Designing a minibinder against a Devosia DUF6894 protein

The target is a DUF6894 domain-containing protein from Devosia sp. Leaf64.

Target sequence: MITSEHQRKSAVSLMETPMPMFFFDTVEQDGRVSRDVVGVELADSQHALATASRTLLDSVQENGMSHINFKVQVIVRDESGHEIGRRDAAMTGSNADTSGSY

Starting binder: PPPPRVRARARRIGDDEWEIIIEIDPDAPAPENEEYSVSFLPPGSSPLIIFRFPPNADVEPEEVEIDGYRIVLGKDPDDDNIIRVIIRRLN

Co-folded model of the target and the binder:
Amino acid sequence: MITSEHQRKSAVSLMETPMPMFFFDTVEQDGRVSRDVVGVELADSQHALATASRTLLDSVQENGMSHINFKVQVIVRDESGHEIGRRDAAMTGSNADTSGSY
Amino acid sequence: PPPPRVRARARRIGDDEWEIIIEIDPDAPAPENEEYSVSFLPPGSSPLIIFRFPPNADVEPEEVEIDGYRIVLGKDPDDDNIIRVIIRRLN
């Protein structure tokens, strides 16, 4: 596989492009914003939005273990500070009212 | 526009190790209702790991393990306005 590896190294070098940076702000249910100051390099907006979805779902799992009502949000910004999308999730629930006879 | 209160940078410092440096300007105004966060994407199709901290760099040293990573966070020993985060993959 020596020739195959050599060819792959050359092809990768020829196709190298700068990867854009994306920032992921989170919004708590009281409206408080946590501003992402580092960011992550990802191939494009579609990958960034997919990453936001996976991150949101993980947050829902964590919150849902101890809360029956909550809202979480992930906002994606590009390097210019422009919002390219967001992902929102909420859980609403109730417990039966056992104090009443109705 | 005023200079940013917080500047951050991340770099890979080894095959399985990353350093994040967060610099906070104590003279810049801090909004009362704003937090800062750091995002780190573990290799693969993982959710982000997100750390939140107050805008005043008032952090205690902390070490946690999340999703197979060890994360060490604390103030820089030489500058109280710098937070260092070291992320190392276990195994």

Every structure and every verdict on binding here is computed rather than measured.

Trial 1 makes the change V38Q in the binder's third strand, and it is predicted to be harmful. Glutamine still rests against target V38, as valine did, but a polar amide probably suits that hydrophobic neighbor less well. Binder A8 also loses touch with target V37. The starting design remains the running best.

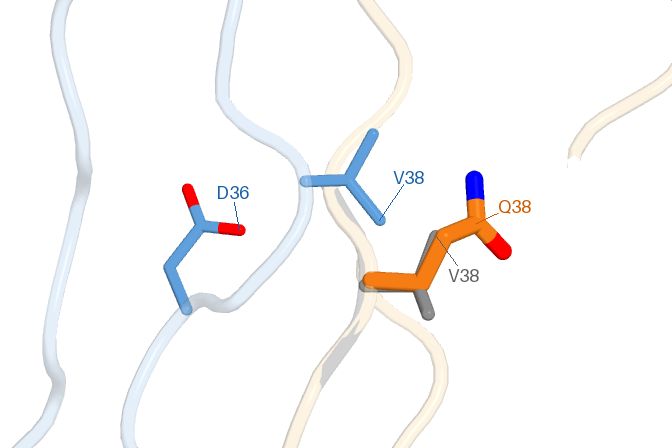
Binder change V38Q beside target D36 and V38, with the old side chain gray, the new one orange and target residues blue. Dashes in these pictures mark polar contacts in a single prediction; some don't hold up in repeat predictions, and the text doesn't count them.

Trial 2 combines A28V, E35R and S37L, giving a design more likely to bind, by the model. Binder positions 35 and 37, in the third strand, keep their backbone hydrogen bonds to target V33, R35 and V37. The new leucine adds packing against target T26, S34 and D36. The arginine trades a salt bridge with target R32 for one with target E28, while the loop valine makes no lasting contact. The added packing may explain the gain, but no change is isolated. All three carry forward.

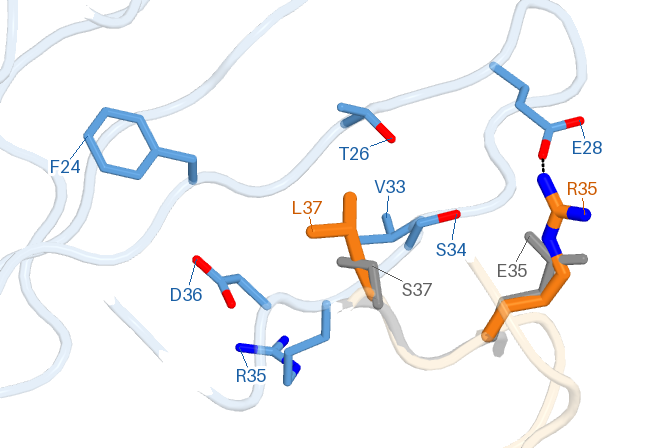
S37L and E35R with target F24, T26, E28 and V33 through D36.

In trial 3, R35L is predicted to be helpful. The binder's arginine paired with target E28 but also sat near the positive charge of target R32. Leucine lies against target R32 and S34 and preserves the backbone pairing. Nonpolar packing without repulsion seems worth more than the lost salt bridge. This becomes the running best.

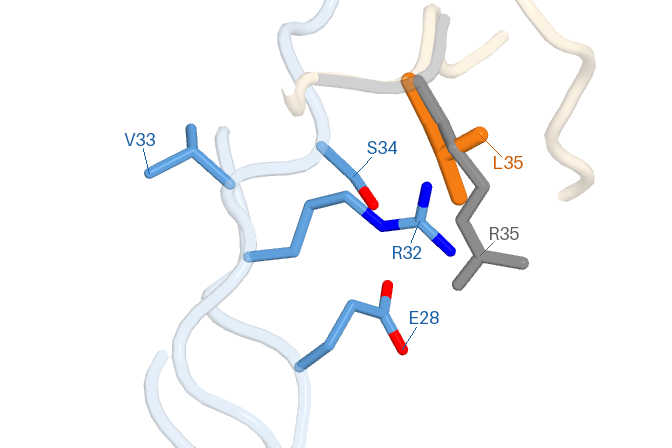
R35L with target E28, R32, V33 and S34.

Trial 4 puts S46D in a binder loop and is predicted to be very harmful. Serine hydrogen-bonded through its backbone to target R54, whereas aspartate forms a salt bridge with it. However, binder S45 and P47 both lose contact with that arginine, suggesting that the new pair disturbs the loop's fit. Serine stays.

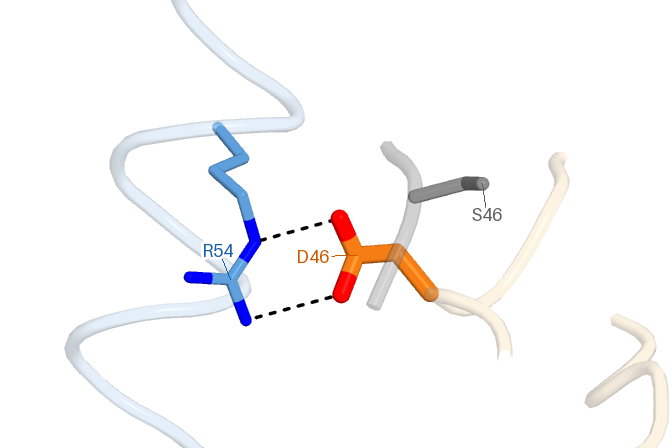
S46D with target R54.

With D67R, trial 5 leaves the design far less likely to bind, by the model. Neither residue at this loop position touches the target consistently. Elsewhere, binder I20, S39 and S45 lose contacts with target V38, G39 and R54, respectively, though the contacts do not reveal why. The change is dropped.

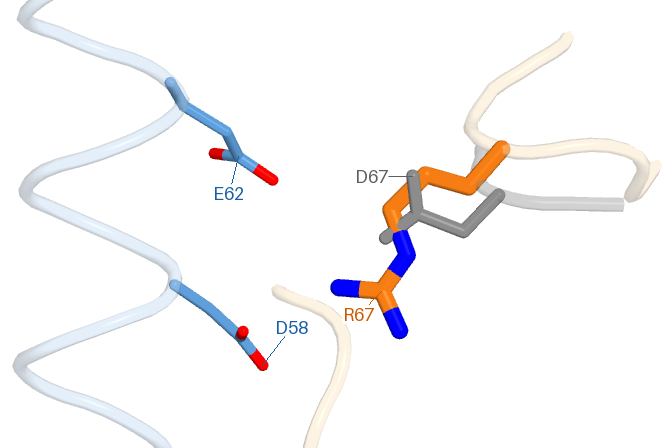
D67R with target D58 and E62.

Trial 6 tests S39T in the third strand, a change predicted to be strongly harmful. Serine hydrogen-bonded to target D36 and the backbone of target G39. Threonine keeps only the bond to target D36, and contacts along binder residues 45 to 47 rearrange. There may be too little room for even an extra methyl group, and serine is retained.

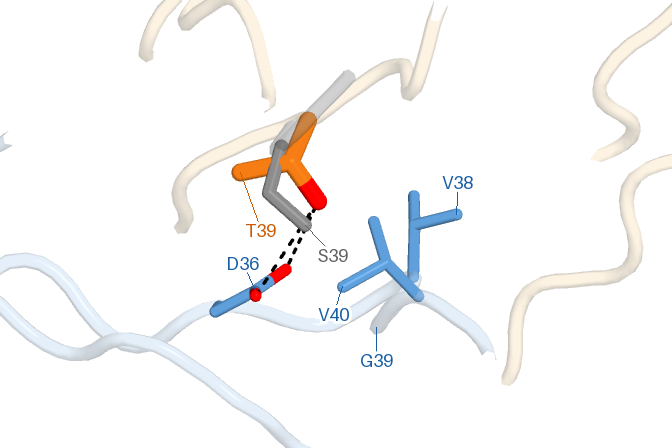
S39T with target D36, V38, G39 and V40.

Trial 7 pairs I22L with D67R, and together they are predicted to be helpful. In the binder's second strand, isoleucine packed against target V37, while leucine only grazes target V37 and V38. Binder R67 now forms a salt bridge with target D58, on a helix. Since D67R alone fared badly in the same background, I22L makes the difference, perhaps by letting the binder settle where the arginine can reach its partner. I22L alone is untested. Both changes enter the running best.

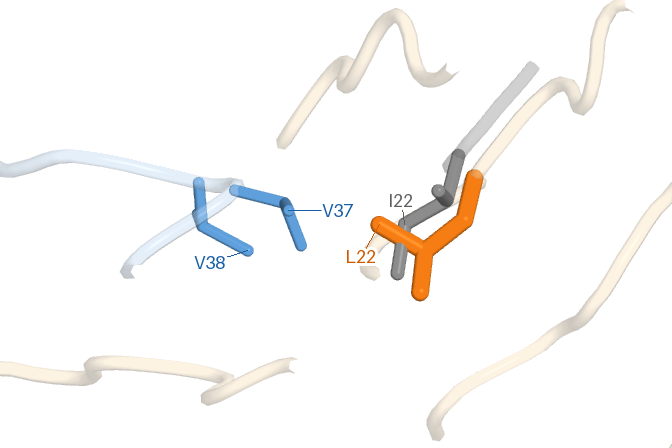
I22L with target V37 and V38.

Trial 8, P47F, makes the design less likely to bind, by the model. The loop proline touched target D58, and phenylalanine spreads across target R54 and T55 as well. Wider contact does not pay here, possibly because proline's rigid ring holds the loop in a useful shape. Proline stays.

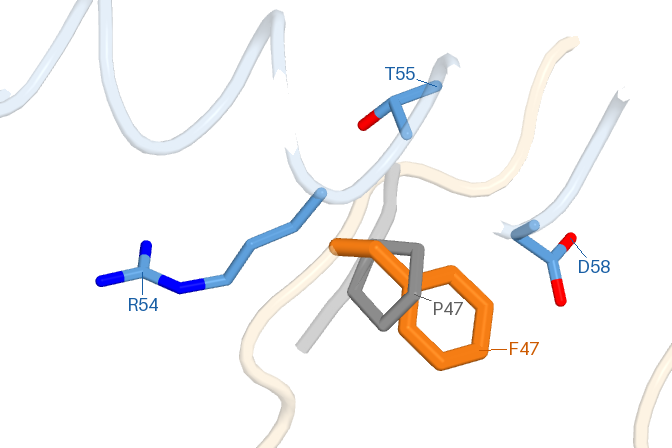
P47F with target R54, T55 and D58.

D16G, in trial 9, is predicted to be harmless, with about the same result as the running best. Neither aspartate nor glycine in this binder loop engages the target steadily, which may explain the tolerance. The change is not kept.

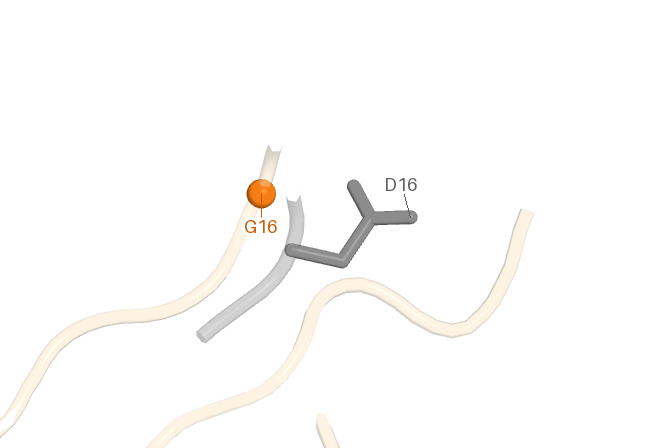
D16G, with no target residue near enough to draw.

Trial 10 brings together L35R, P47F and R52P, a set predicted to be harmful. In the fourth strand, binder R52 hydrogen-bonded to target T26 and S34 and paired with target E28. Proline loses all of this and generally fits strands poorly. Binder R35 takes over the salt bridge, but sits near positive target R32 and loses the backbone bond to target V33. Phenylalanine again covers target R54, T55 and D58. The blame cannot be apportioned, and all three are discarded.

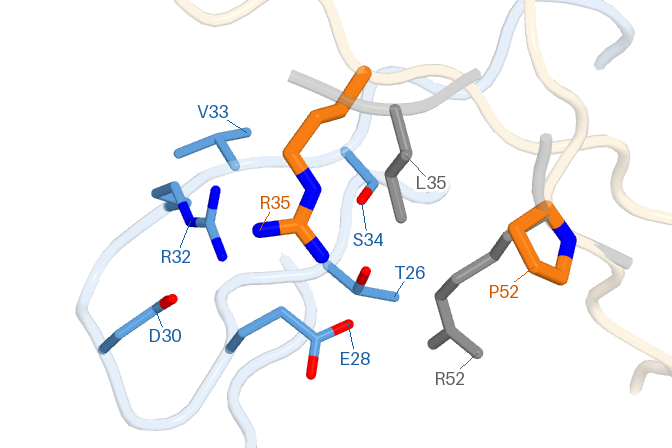
L35R and R52P with target T26, E28, D30, R32, V33 and S34.

After S39M in trial 11, the design is much less likely to bind, by the model. Methionine reaches target F24 but gives up serine's hydrogen bonds to target D36 and G39, and binder L48 loses its own contact with target F24. Taken with the threonine result, this suggests a site suited to a very small polar side chain. The running best stands.

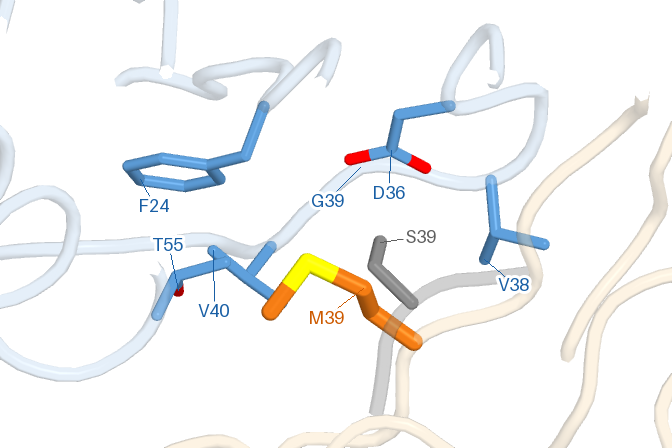
S39M with target F24, D36, V38, G39, V40 and T55.

Trial 12 introduces A8L, E34K and R52G, which are predicted to be very harmful. The variant cannot be placed reliably on the target, so only the old contacts offer clues. Leucine might crowd target V38, which the first strand's alanine touched. Lysine reverses a loop charge that paired with target R35, and glycine removes the side chain that held target T26, E28 and S34. Any of these could contribute, and none is kept.

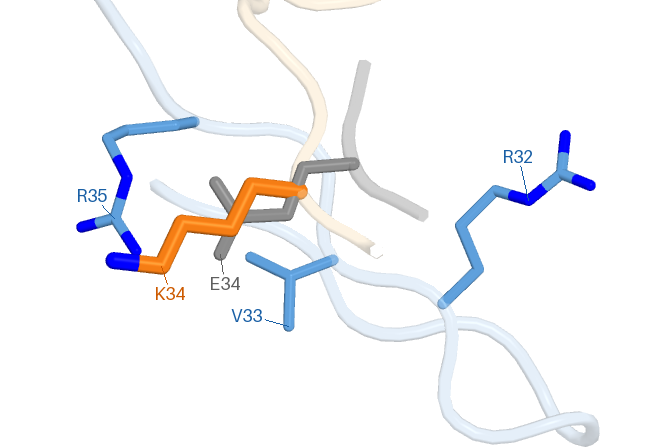
E34K with target R32, V33 and R35, with the variant laid onto the earlier design's pose.

In trial 13, V72T leaves the design about as likely to bind, by the model. Threonine resembles valine in shape, and neither makes lasting target contact from the binder's sixth strand. The running best keeps valine.

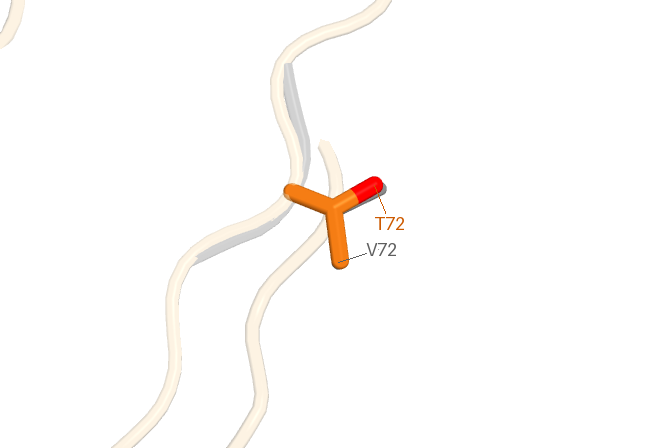
V72T, with no target residue close enough to show.

Trial 14 repeats S46D, now with binder L22 and R67 present, and it is again predicted to be very harmful. A salt bridge to target R54 replaces the backbone hydrogen bond, while binder P47 leaves target D58 and binder L48 leaves target F24 and T51. Once more, the charge pair appears to cost the loop its fit, and the change is rejected.

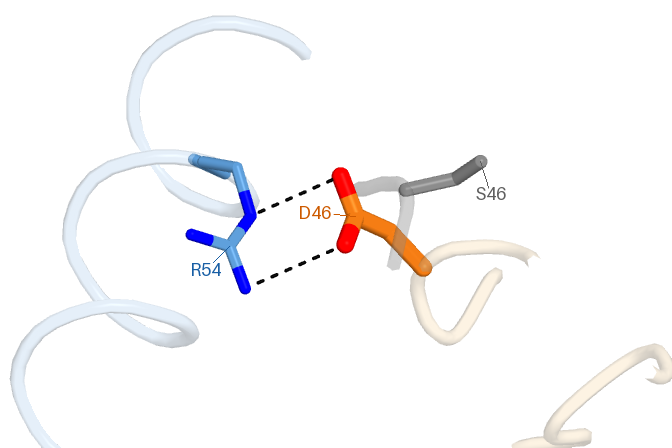
S46D beside target R54.

Trial 15 combines L35E, R67A and G74T, and the result is far less likely to bind, by the model. Glutamate pairs with target R32, alanine gives up the salt bridge to target D58, and position 74 in the binder's sixth strand still makes no steady contact. The binder shifts, its N33 gaining contacts with target G31 through V33 while its L37, P47 and L48 each lose some packing. That trade may explain the result, but no single change can be blamed. None carries forward.

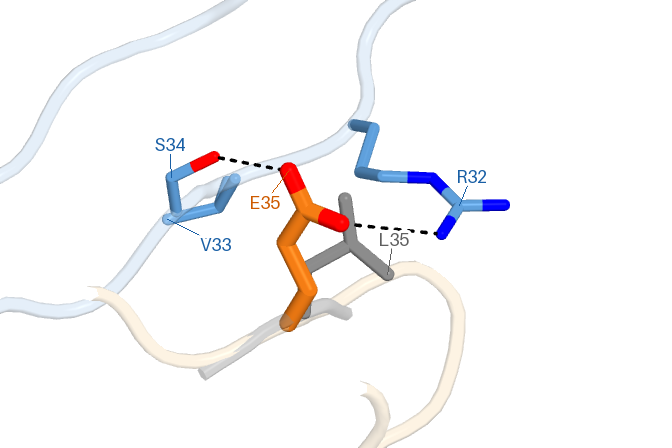
L35E with target R32, V33 and S34.

In trial 16, L35R, R52P and L73M are together predicted to be harmful. The new arginine pairs with target D30 but again lies near target R32 and lacks the backbone bond to target V33. Proline erases the bonds to target T26, E28 and S34, and binder E34 loses its salt bridge with target R35. Binder position 73, in the sixth strand, has no consistent contact before or after. The first two changes are the likelier causes, and the set is dropped.

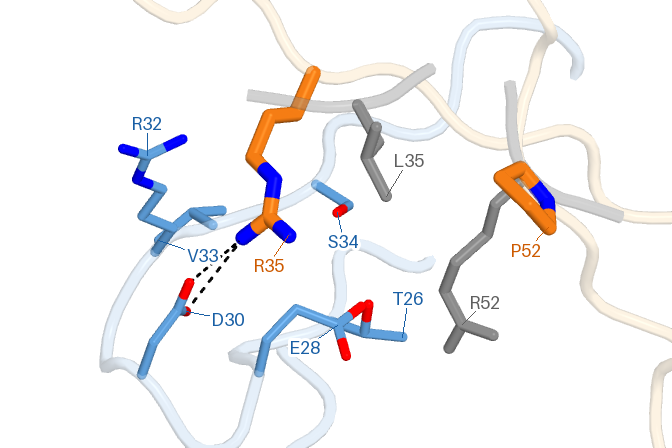
L35R and R52P beside target T26, E28, D30, R32, V33 and S34.

The overall best is the design from trial 7, carrying I22L, A28V, E35L, S37L and D67R. It is far more likely to bind than the start, by the model, and its interface is predicted with confidence.

Final binder: PPPPRVRARARRIGDDEWEIILEIDPDVPAPENELYLVSFLPPGSSPLIIFRFPPNADVEPEEVEIRGYRIVLGKDPDDDNIIRVIIRRLN

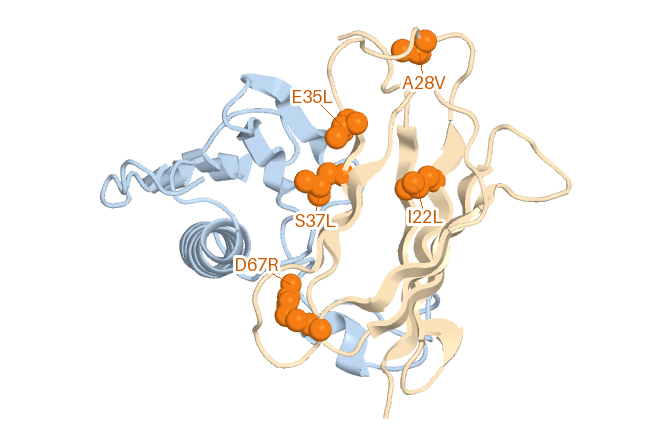
The whole final complex, with the target pale blue, the binder pale orange and side chains that differ from the start as orange spheres.

The predictions favor a binder whose third strand pairs its backbone with target V33, R35 and V37 and adds nonpolar packing: leucine at binder positions 35 and 37, and valine at 38. Binder V6, A8, I20 and Y36 help cover the hydrophobic target V37 and V38. Polar anchors surround this strand, with binder S39 bonding to target D36 and G39, binder E34 to target R35, and binder R52 to target T26, E28 and S34, although E34 and R52 are replaced only alongside other changes. Toward the target's helix, the predictions favor the binder's S46 and P47, its hydrophobic L48 against target F24, T51 and T55, and its R67 opposite target D58, provided L22 accompanies it.

On the binder, they disfavor arginine at 35, glutamine at 38, larger replacements for serine at 39, aspartate at 46, phenylalanine at 47 and combinations that remove R52. A new salt bridge or broader contact tends to be a poor trade when the existing fit is disturbed to make it.